# An antibody Fv against a YCII-related domain protein

The target was a YCII-related domain-containing protein from the Bacteroidota/Chlorobiota group, possibly one domain of a longer chain. Its site combined strand residues, adjoining loops and a helical flank.

Target sequence: MKHFVVEIIYKASIEKISELRPVHREFLKKGYEKGLLLVSGPQTPQIGGIVIARAESMEEIAEYFSGDPYSTANAAHYQFIEFTPVSRQEFMNGWINDK

Starting Fv: VH: QVQLQETGGGLVQPGGSMKISCVTSGFTTSENATSWVRQSPGKGLEWVAEIQYIGKVSTTYYAPSVKGRFTVSRDDSQNMVYLQMNNLRAEDTGIYYCAQEEYRYFYYAYWGQGTTVTVSS VL: DIVLTQTPLTLPVSPGQRATISCRASQSLKSVFGWTLNWYQQKPGQPPKLLVHAVSNLESGVPARFSGSGSGTDFTLTIHPVEPEDFATYYCQQDGDGFLTFGGGTKLEIK

In silico complex, binder last:
């Protein structure tokens, strides 16, 4: 199990992003239900979003996000940063270790 | 430095197929988008298709005028982007450019010299 | 779909004068990084060359006599003073809806 920061950067107009946001949120809900996503939210300043995720590979998490309404509409750019969570709160151990 | 070169254009009959290519060099990441843009005397510049990676997954986008007939693809081992054009029509005639998005900025700064596709009986 | 309307179609001008080219979008091009409106120059037999990105940012090597401005749906490219090498066709371009579209072009001609 690998762990990622997913940076979403808005490319399209604010109007287009606002149109897509509800369906993007429904898309993220599926990721939470699958156990792929830990936490997500808008950046400050709000140029995009951050998602903390896990997957077996970069290919798996990138495939998931290729179905994001922001991606299918070509409205956002994605960057995936793999990291190793060596320090964590104890309550995180289940999610990090994939029990 | 970023450089692009298109090849593969020529004469083709209506209903025919053709594959054109763009060799790319000088890029430091595959995450930047590459687009095909065509130009005809009657229509000016028209975006045709785009390919980019989201992570390691190829994602493609098409203009309505070509969707279902054209397929963009890439081969990173050869630094090539392809445009497969099927069921060609007279209105597909033009000069086809490949263009590359500037890293971290979402605008097309790098363009090839173009290759001419002529669809005529 | 966002439509870009350029005016005029043809702009006759003498060297040394000011040329102003307009681009109107069918909806707002505002993004989190400013405006999703770019300008290209094209000379016969050459590919398009990016001049200005995000309304007002000149590309490296573009002379200061070029300037872009605008907001919302209305944008302009200004050339002052016009030099002989500036006679070309100019296109505005947007990607605010996830698709790239170009204006119809403005041909800058010697008067």
């Amino acid at each position: 199990m690998k762990h990622f920061v997913v940076e979403i950067i808005y490319k399209a107009s604010i109007e287009k992003i606002s149109e897509l946001r509800p369906v993007h949120r429904e898309f993220l809900k599926k990721g939470y239900e699958k156990g792929l996503l830990l936490v997500s939210g808008p950046q400050t300043p709000q140029i995009g979003g951050i998602v903390i995720a896990r997957a077996e590979s970069m290919e798996e998490i990138a495939e998931y996000f290729s179905g994001d309404p922001y991606s299918t509409a070509n409205a956002a750019h994605y960057q995936f940063i793999e990291f190793t969570p060596v320090s964590r709160q104890e309550f995180m151990n289940g999610w990090i270790n994939d029990k | 430095q970023v450089q692009l070169q298109e090849t593969g254009g020529g004469l083709v009959q209506p209903g025919g197929s053709m594959k054109i290519s763009c060799v790319t060099s000088g890029f430091t990441t595959s995450e930047n988008a590459t687009s095909w843009v065509r130009q005809s005397p009657g229509k000016g510049l028209e975006w045709v298709a785009e390919i980019q990676y989201i992570g390691k997954v190829s994602t493609t986008y098409y203009a309505p005028s070509v969707k279902g007939r054209f397929t963009v693809s890439r081969d990173d081992s050869q630094n090539m982007v392809y445009l497969q054009m099927n069921n060609l029509r007279a209105e597909d005639t033009g000069i086809y450019y490949c263009a590359q998005e500037e890293y971290r900025y979402f605008y097309y700064a790098y363009w090839g010299q173009g290759t001419t596709v002529t669809v005529s009986s | 779909d966002i439509v870009l309307t350029q005016t005029p179609l043809t702009l006759p001008v003498s060297p040394g004068q000011r040329a102003t080219i307009s681009c109107r979008a069918s909806q707002s091009l505002k993004s989190v990084f400013g405006w999703t409106l770019n300008w290209y120059q094209q000379k016969p037999g050459q590919p398009p060359k990016l001049l200005v990105h995000a309304v007002s940012n000149l590309e490296s090597g573009v002379p200061a006599r070029f300037s872009g401005s605008g907001s919302g749906t209305d944008f302009t490219l200004t050339i002052h003073p016009v030099e002989p090498e500036d006679f070309a066709t100019y296109y505005c371009q947007q990607d605010g809806d996830g698709f790239l579209t170009f204006g119809g072009g403005t041909k800058l001609e010697i008067k």

A structure prediction model supplied every structure and binding outcome here; nothing was measured. Numbering runs sequentially along each chain rather than by an antibody scheme. Binder residues carry VH or VL, and unprefixed residues are the target's. Each mutant was built on, and compared with, the reference, meaning the best design so far.

## The VL loops beside S13 and N74

The first mutant combined F to R at VL position 33, which had packed against I9 and I47, with G to V at VL position 98, whose backbone had hydrogen-bonded to N74. Predicted binding was roughly preserved, and the reference stayed. In a shifted pose, the arginine hydrogen-bonded to the backbone of Y10 and K11, while the valine only grazed the region around N74. Gains and losses may have cancelled.

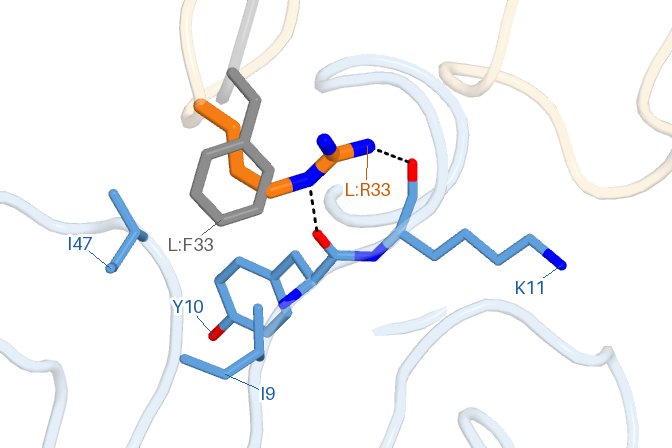
F to R at VL position 33 near I9, Y10, K11 and I47, with the old side chain gray, the new one orange and target residues blue. Each close-up shows one of several predicted models, with close polar atoms joined by dashes; the discussion ignores those that don't recur across predictions.

Next came G to V at VL position 98 alone, again replacing the glycine bonded to N74. This was a large predicted regression, with no reliable pose. A branched side chain may have strained the loop, and the arginine had apparently compensated in the previous mutant.

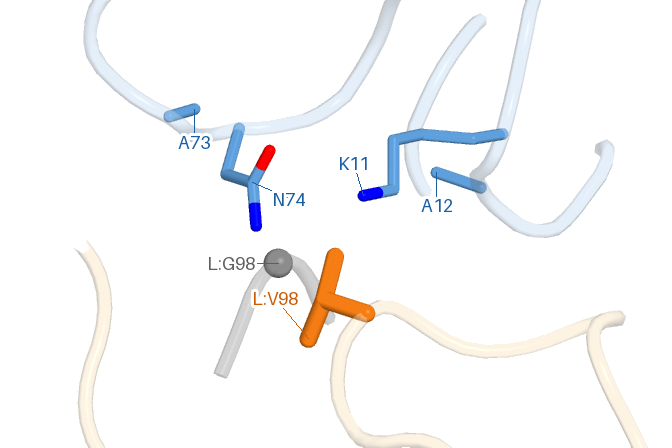
G to V at VL position 98, with K11, A12, A73 and N74.

G to L at VL position 96 replaced a glycine whose backbone made hydrogen bonds to S13. Predicted binding dropped, and the Fv could not be placed confidently. Leucine plausibly hindered the close approach those bonds required.

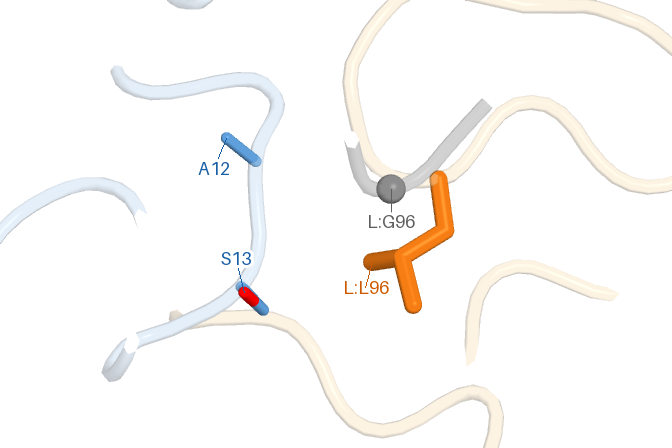
G to L at VL position 96, beside A12 and S13.

The same S13-bonded glycine then took a charged residue, G to D at VL position 96. The modelled interface became much weaker, again without a dependable pose. Since both a greasy and an acidic side chain fared poorly, glycine's small size or backbone freedom probably mattered.

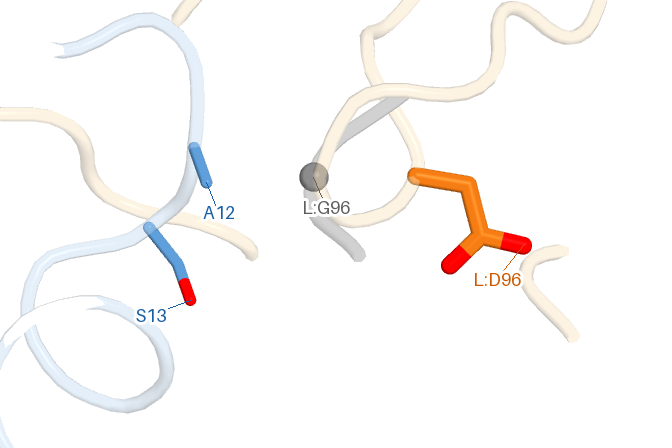
G to D at VL position 96, beside A12 and S13.

## The strand face and helical flank

Three swaps followed together: A to V at VH position 33, previously without steady contact; I to V at VH position 54, which had rested on Y78 and F80; and F to R at VL position 33, which had touched I9 and I47. The interface was predicted to be better, and this mutant became the reference. The pose shifted, setting VH V33 against H77 and VH V54 against M58, A62 and F80, a hydrophobic patch suited to valine. VL R33 hydrogen-bonded to the Y10 backbone and packed on I47. No single swap could be credited.

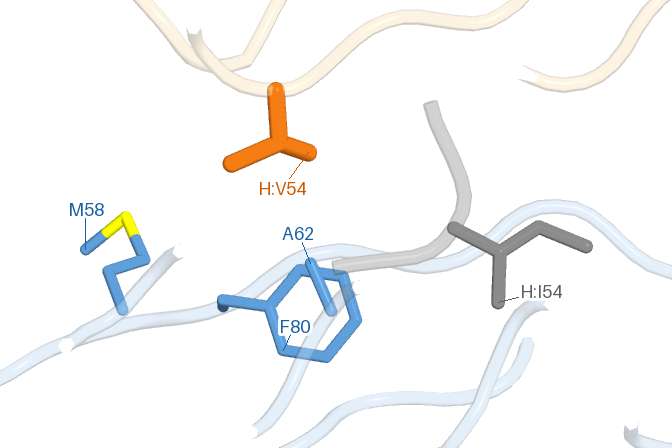
I to V at VH position 54, with M58, A62 and F80, the old binder overlaid on the new pose.

Another mutant joined S to D at VH position 30, which had brushed Q79; V to P at VL position 32, which had packed against Y10, I14 and I47; and G to K at VL position 96, backbone-bonded to S13. The combination hurt predicted binding. The aspartate found no steady partner, the proline packed on Q46 instead, and the lysine merely skimmed K11. Losing both hydrophobic packing and the S13 bond probably outweighed new bonds from VH E31 to Q79 and F80.

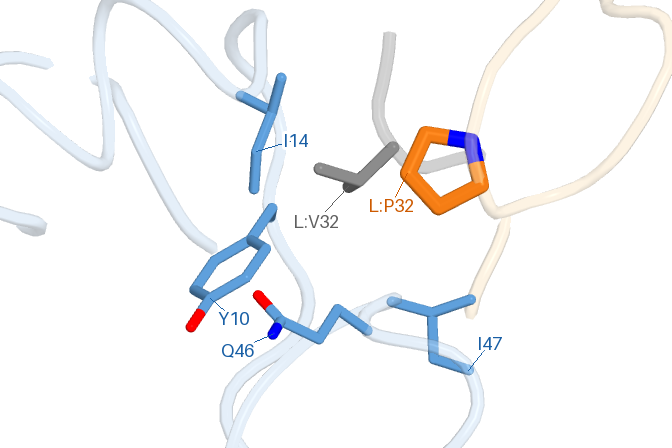
V to P at VL position 32, with Y10, I14, Q46 and I47.

Q to N at VH position 52 shortened a side chain that by then only grazed K11, N74, A76 and H77. Predicted binding was enhanced, giving a new reference. The asparagine hardly touched H77, but VH E50 regained a hydrogen bond to N74 and VH K56 formed a salt bridge with E59, while some other contacts lapsed. The shorter residue may have let its neighbors settle.

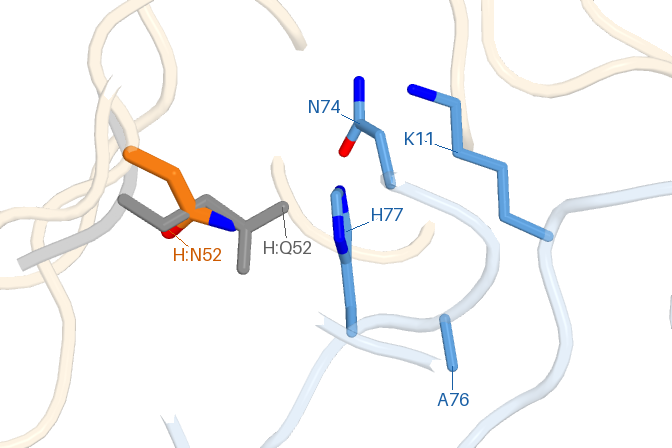
Q to N at VH position 52, with K11, N74, A76 and H77.

N to T at VH position 52 was paired with Q to Y at VL position 27; the old residues had lightly touched H77 and E15, respectively. This was a predicted improvement and became the reference. Neither new residue held a steady contact, so their own interactions did not explain it. Elsewhere, VH T29 and VH S30 engaged Q79 and the latter packed on M58, although the E59 salt bridge disappeared.

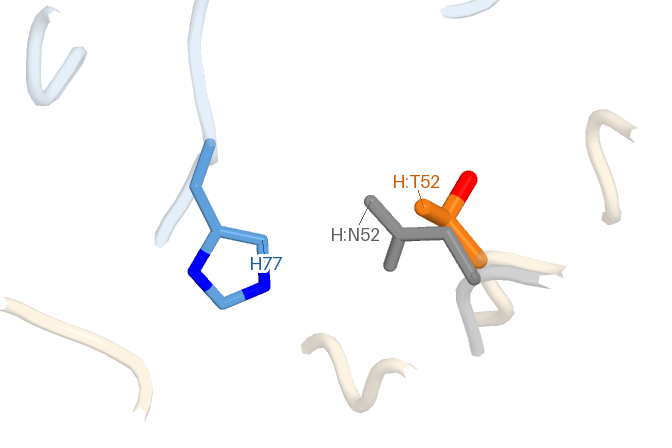
N to T at VH position 52, near H77.

## CDR-H3 and the VL loops

The next mutant carried Y to I at VH position 103, which had packed on I9, H77 and Q79 and backbone-bonded to H77; F to L at VH position 106, which had covered I9, Y10, K11 and H77; and V to P at VL position 32, which had touched Y10 and I47. Predicted binding stayed about level, and the swaps were not kept. The isoleucine retained I9 and H77, the leucine retained K11, and the proline met Y10 and I14. VL D95 replaced VH E101 as the salt-bridge partner of K11. Aliphatic packing apparently could stand in for the aromatic rings.

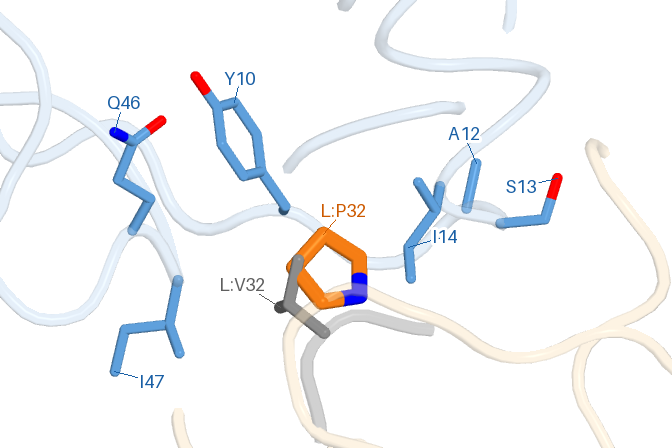
V to P at VL position 32, with Y10, A12, S13, I14, Q46 and I47.

G to V at VL position 98 returned in this background, where the glycine only brushed A73 and N74. The modelled interface became far weaker. Valine packed on N74, but the salt bridge from VH E101 to K11 and packing on I9 and S13 were lost. The added bulk probably displaced neighboring loops, and having VL R33 was not enough to offset it here.

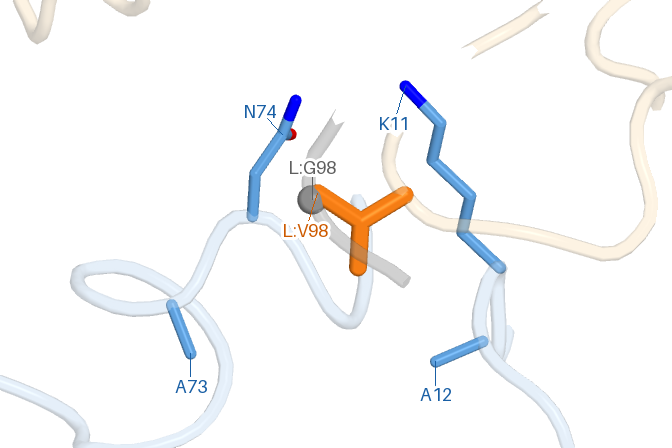
G to V at VL position 98, with K11, A12, A73 and N74.

One mutant combined T to I at VH position 29, which had packed on Q79; K to A at VH position 56, backbone-bonded to E59; and Y to P at VH position 103, which had engaged I9, H77 and Q79. The interface was predicted to be worse. None of the replacements made more than glancing contact, and VH S30 lost its hold on M58 and Q79. Proline lacks a backbone NH and tyrosine's reach, which may have contributed.

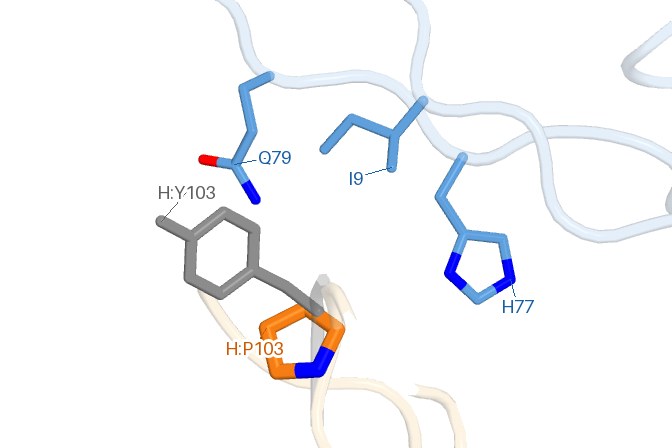
Y to P at VH position 103, with I9, H77 and Q79.

G to Y at VL position 96 replaced a glycine that now had no steady target contact. It hurt predicted binding badly. Tyrosine packed on S13, but VL L29 lost S13, VL K30 lost its backbone bond to I14, and VL D97 lost K16. Even without a contact, glycine seemed to preserve the fit of the surrounding loops.

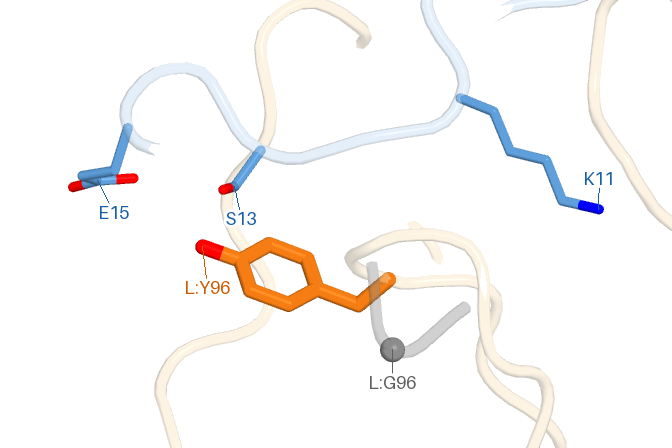
G to Y at VL position 96, with K11, S13 and E15, the old binder overlaid on the new pose.

## Contacts around E59 and Q79

V to N at VH position 57, which had lain against E59, A62 and E63, came with D to V at VL position 97, which had hydrogen-bonded to S13 and packed on K16. Predicted binding was greatly diminished, and no trustworthy pose emerged. One swap made a packing residue polar and the other removed a hydrogen-bonding side chain; either could have been responsible.

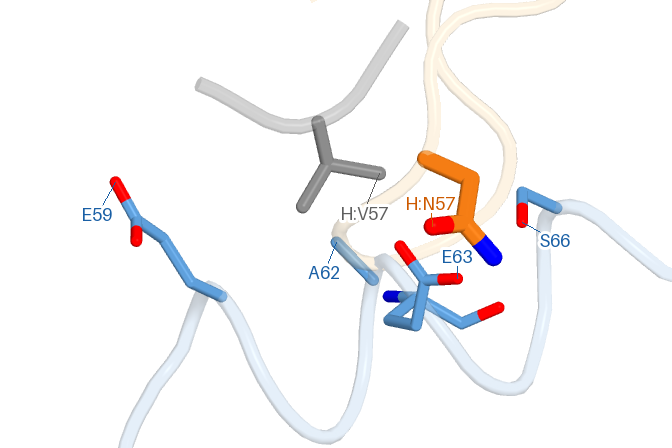
V to N at VH position 57, with E59, A62, E63 and S66, the mutant overlaid on the earlier design's pose.

E to H at VH position 31 replaced a residue hydrogen-bonded to H77, Y78 and Q79. With it came V to K at VH position 54, which had touched M58, A62 and F80, and V to N at VH position 57, which had touched E59, A62 and E63. The result was a steep predicted regression. The histidine held no steady contact, the lysine packed on E59, and the asparagine bonded to E63. These contacts evidently did not replace the strand's hydrogen bonds and the valines' packing.

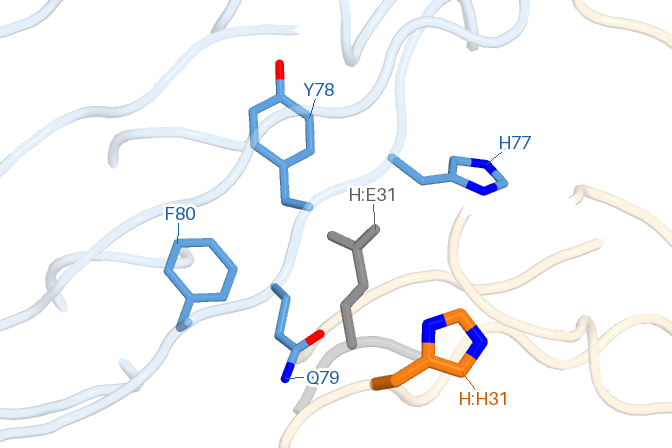
E to H at VH position 31, with H77, Y78, Q79 and F80.

E to R at VH position 31, the same partner of H77 through Q79, was combined with G to A at VH position 55, which had grazed E59, and K to G at VH position 56, backbone-bonded to E59. Predicted binding dropped. The alanine reached M58, but the glycine scarcely met E59, the arginine had no steady partner, and VH T29 and VH S30 lost contacts with Q79. As before, loosening CDR-H1 from the strand was a plausible cause.

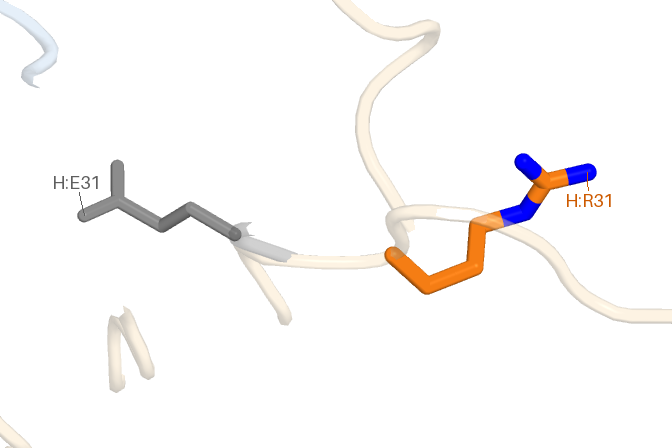
E to R at VH position 31, the old binder overlaid on the new pose, with no target residue near enough to draw.

T to H at VH position 29, which had packed on Q79, joined T to A at VH position 59, which had skimmed S66 and S71, and D to N at VL position 95, which had packed on K11. The modelled interface became much weaker, with no convincing pose. Crowding at Q79 or loss of negative charge near K11 were possible but untested explanations.

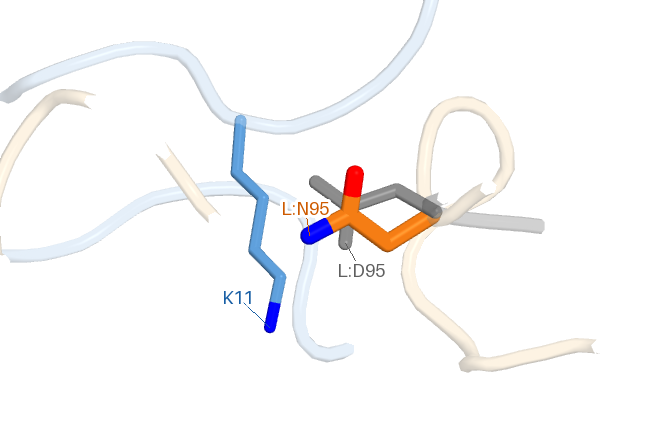
D to N at VL position 95, beside K11.

## What the target wants

The best design was the eighth mutant, predicted to bind far better than the start through a confidently modelled interface. It carried A to V at VH position 33, Q to T at VH position 52, I to V at VH position 54, Q to Y at VL position 27 and F to R at VL position 33.

Final Fv: VH: QVQLQETGGGLVQPGGSMKISCVTSGFTTSENVTSWVRQSPGKGLEWVAEITYVGKVSTTYYAPSVKGRFTVSRDDSQNMVYLQMNNLRAEDTGIYYCAQEEYRYFYYAYWGQGTTVTVSS VL: DIVLTQTPLTLPVSPGQRATISCRASYSLKSVRGWTLNWYQQKPGQPPKLLVHAVSNLESGVPARFSGSGSGTDFTLTIHPVEPEDFATYYCQQDGDGFLTFGGGTKLEIK

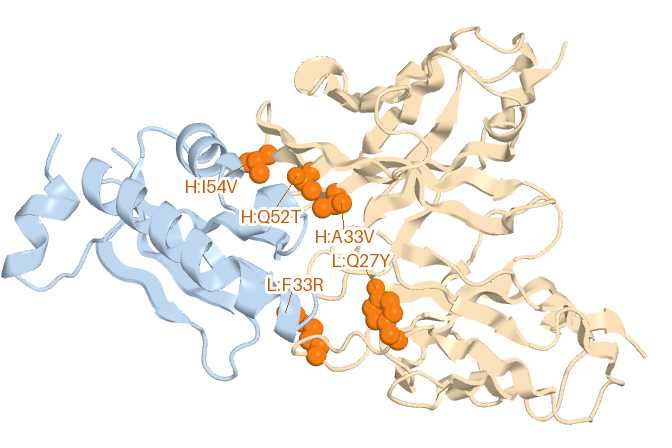
The final complex, with the target pale blue, the binder pale orange and side chains that differ from the start as orange spheres.

The predictions favored hydrogen bonding along the strand from H77 to F80, supplied by VH S30 and VH E31 with VH T29 packing alongside. They favored compact hydrophobic residues at VH positions 54 and 57 against M58, A62 and F80, and a short side chain at VH position 52. The I9 and H77 face took nonpolar bulk from CDR-H3, not necessarily aromatic. Acidic VH E50 and VH E101 paired with K11, VH R104 paired with E7, and VL R33 and VL D97 bonded to Y10 and S13. Most of these preferences rested on contacts or combined swaps.

The clearest predicted liabilities were larger residues in place of the glycines at VL positions 96 and 98, even when they added a contact. With less certainty, the predictions also argued against replacing VH E31 or making the CDR-H2 valines polar.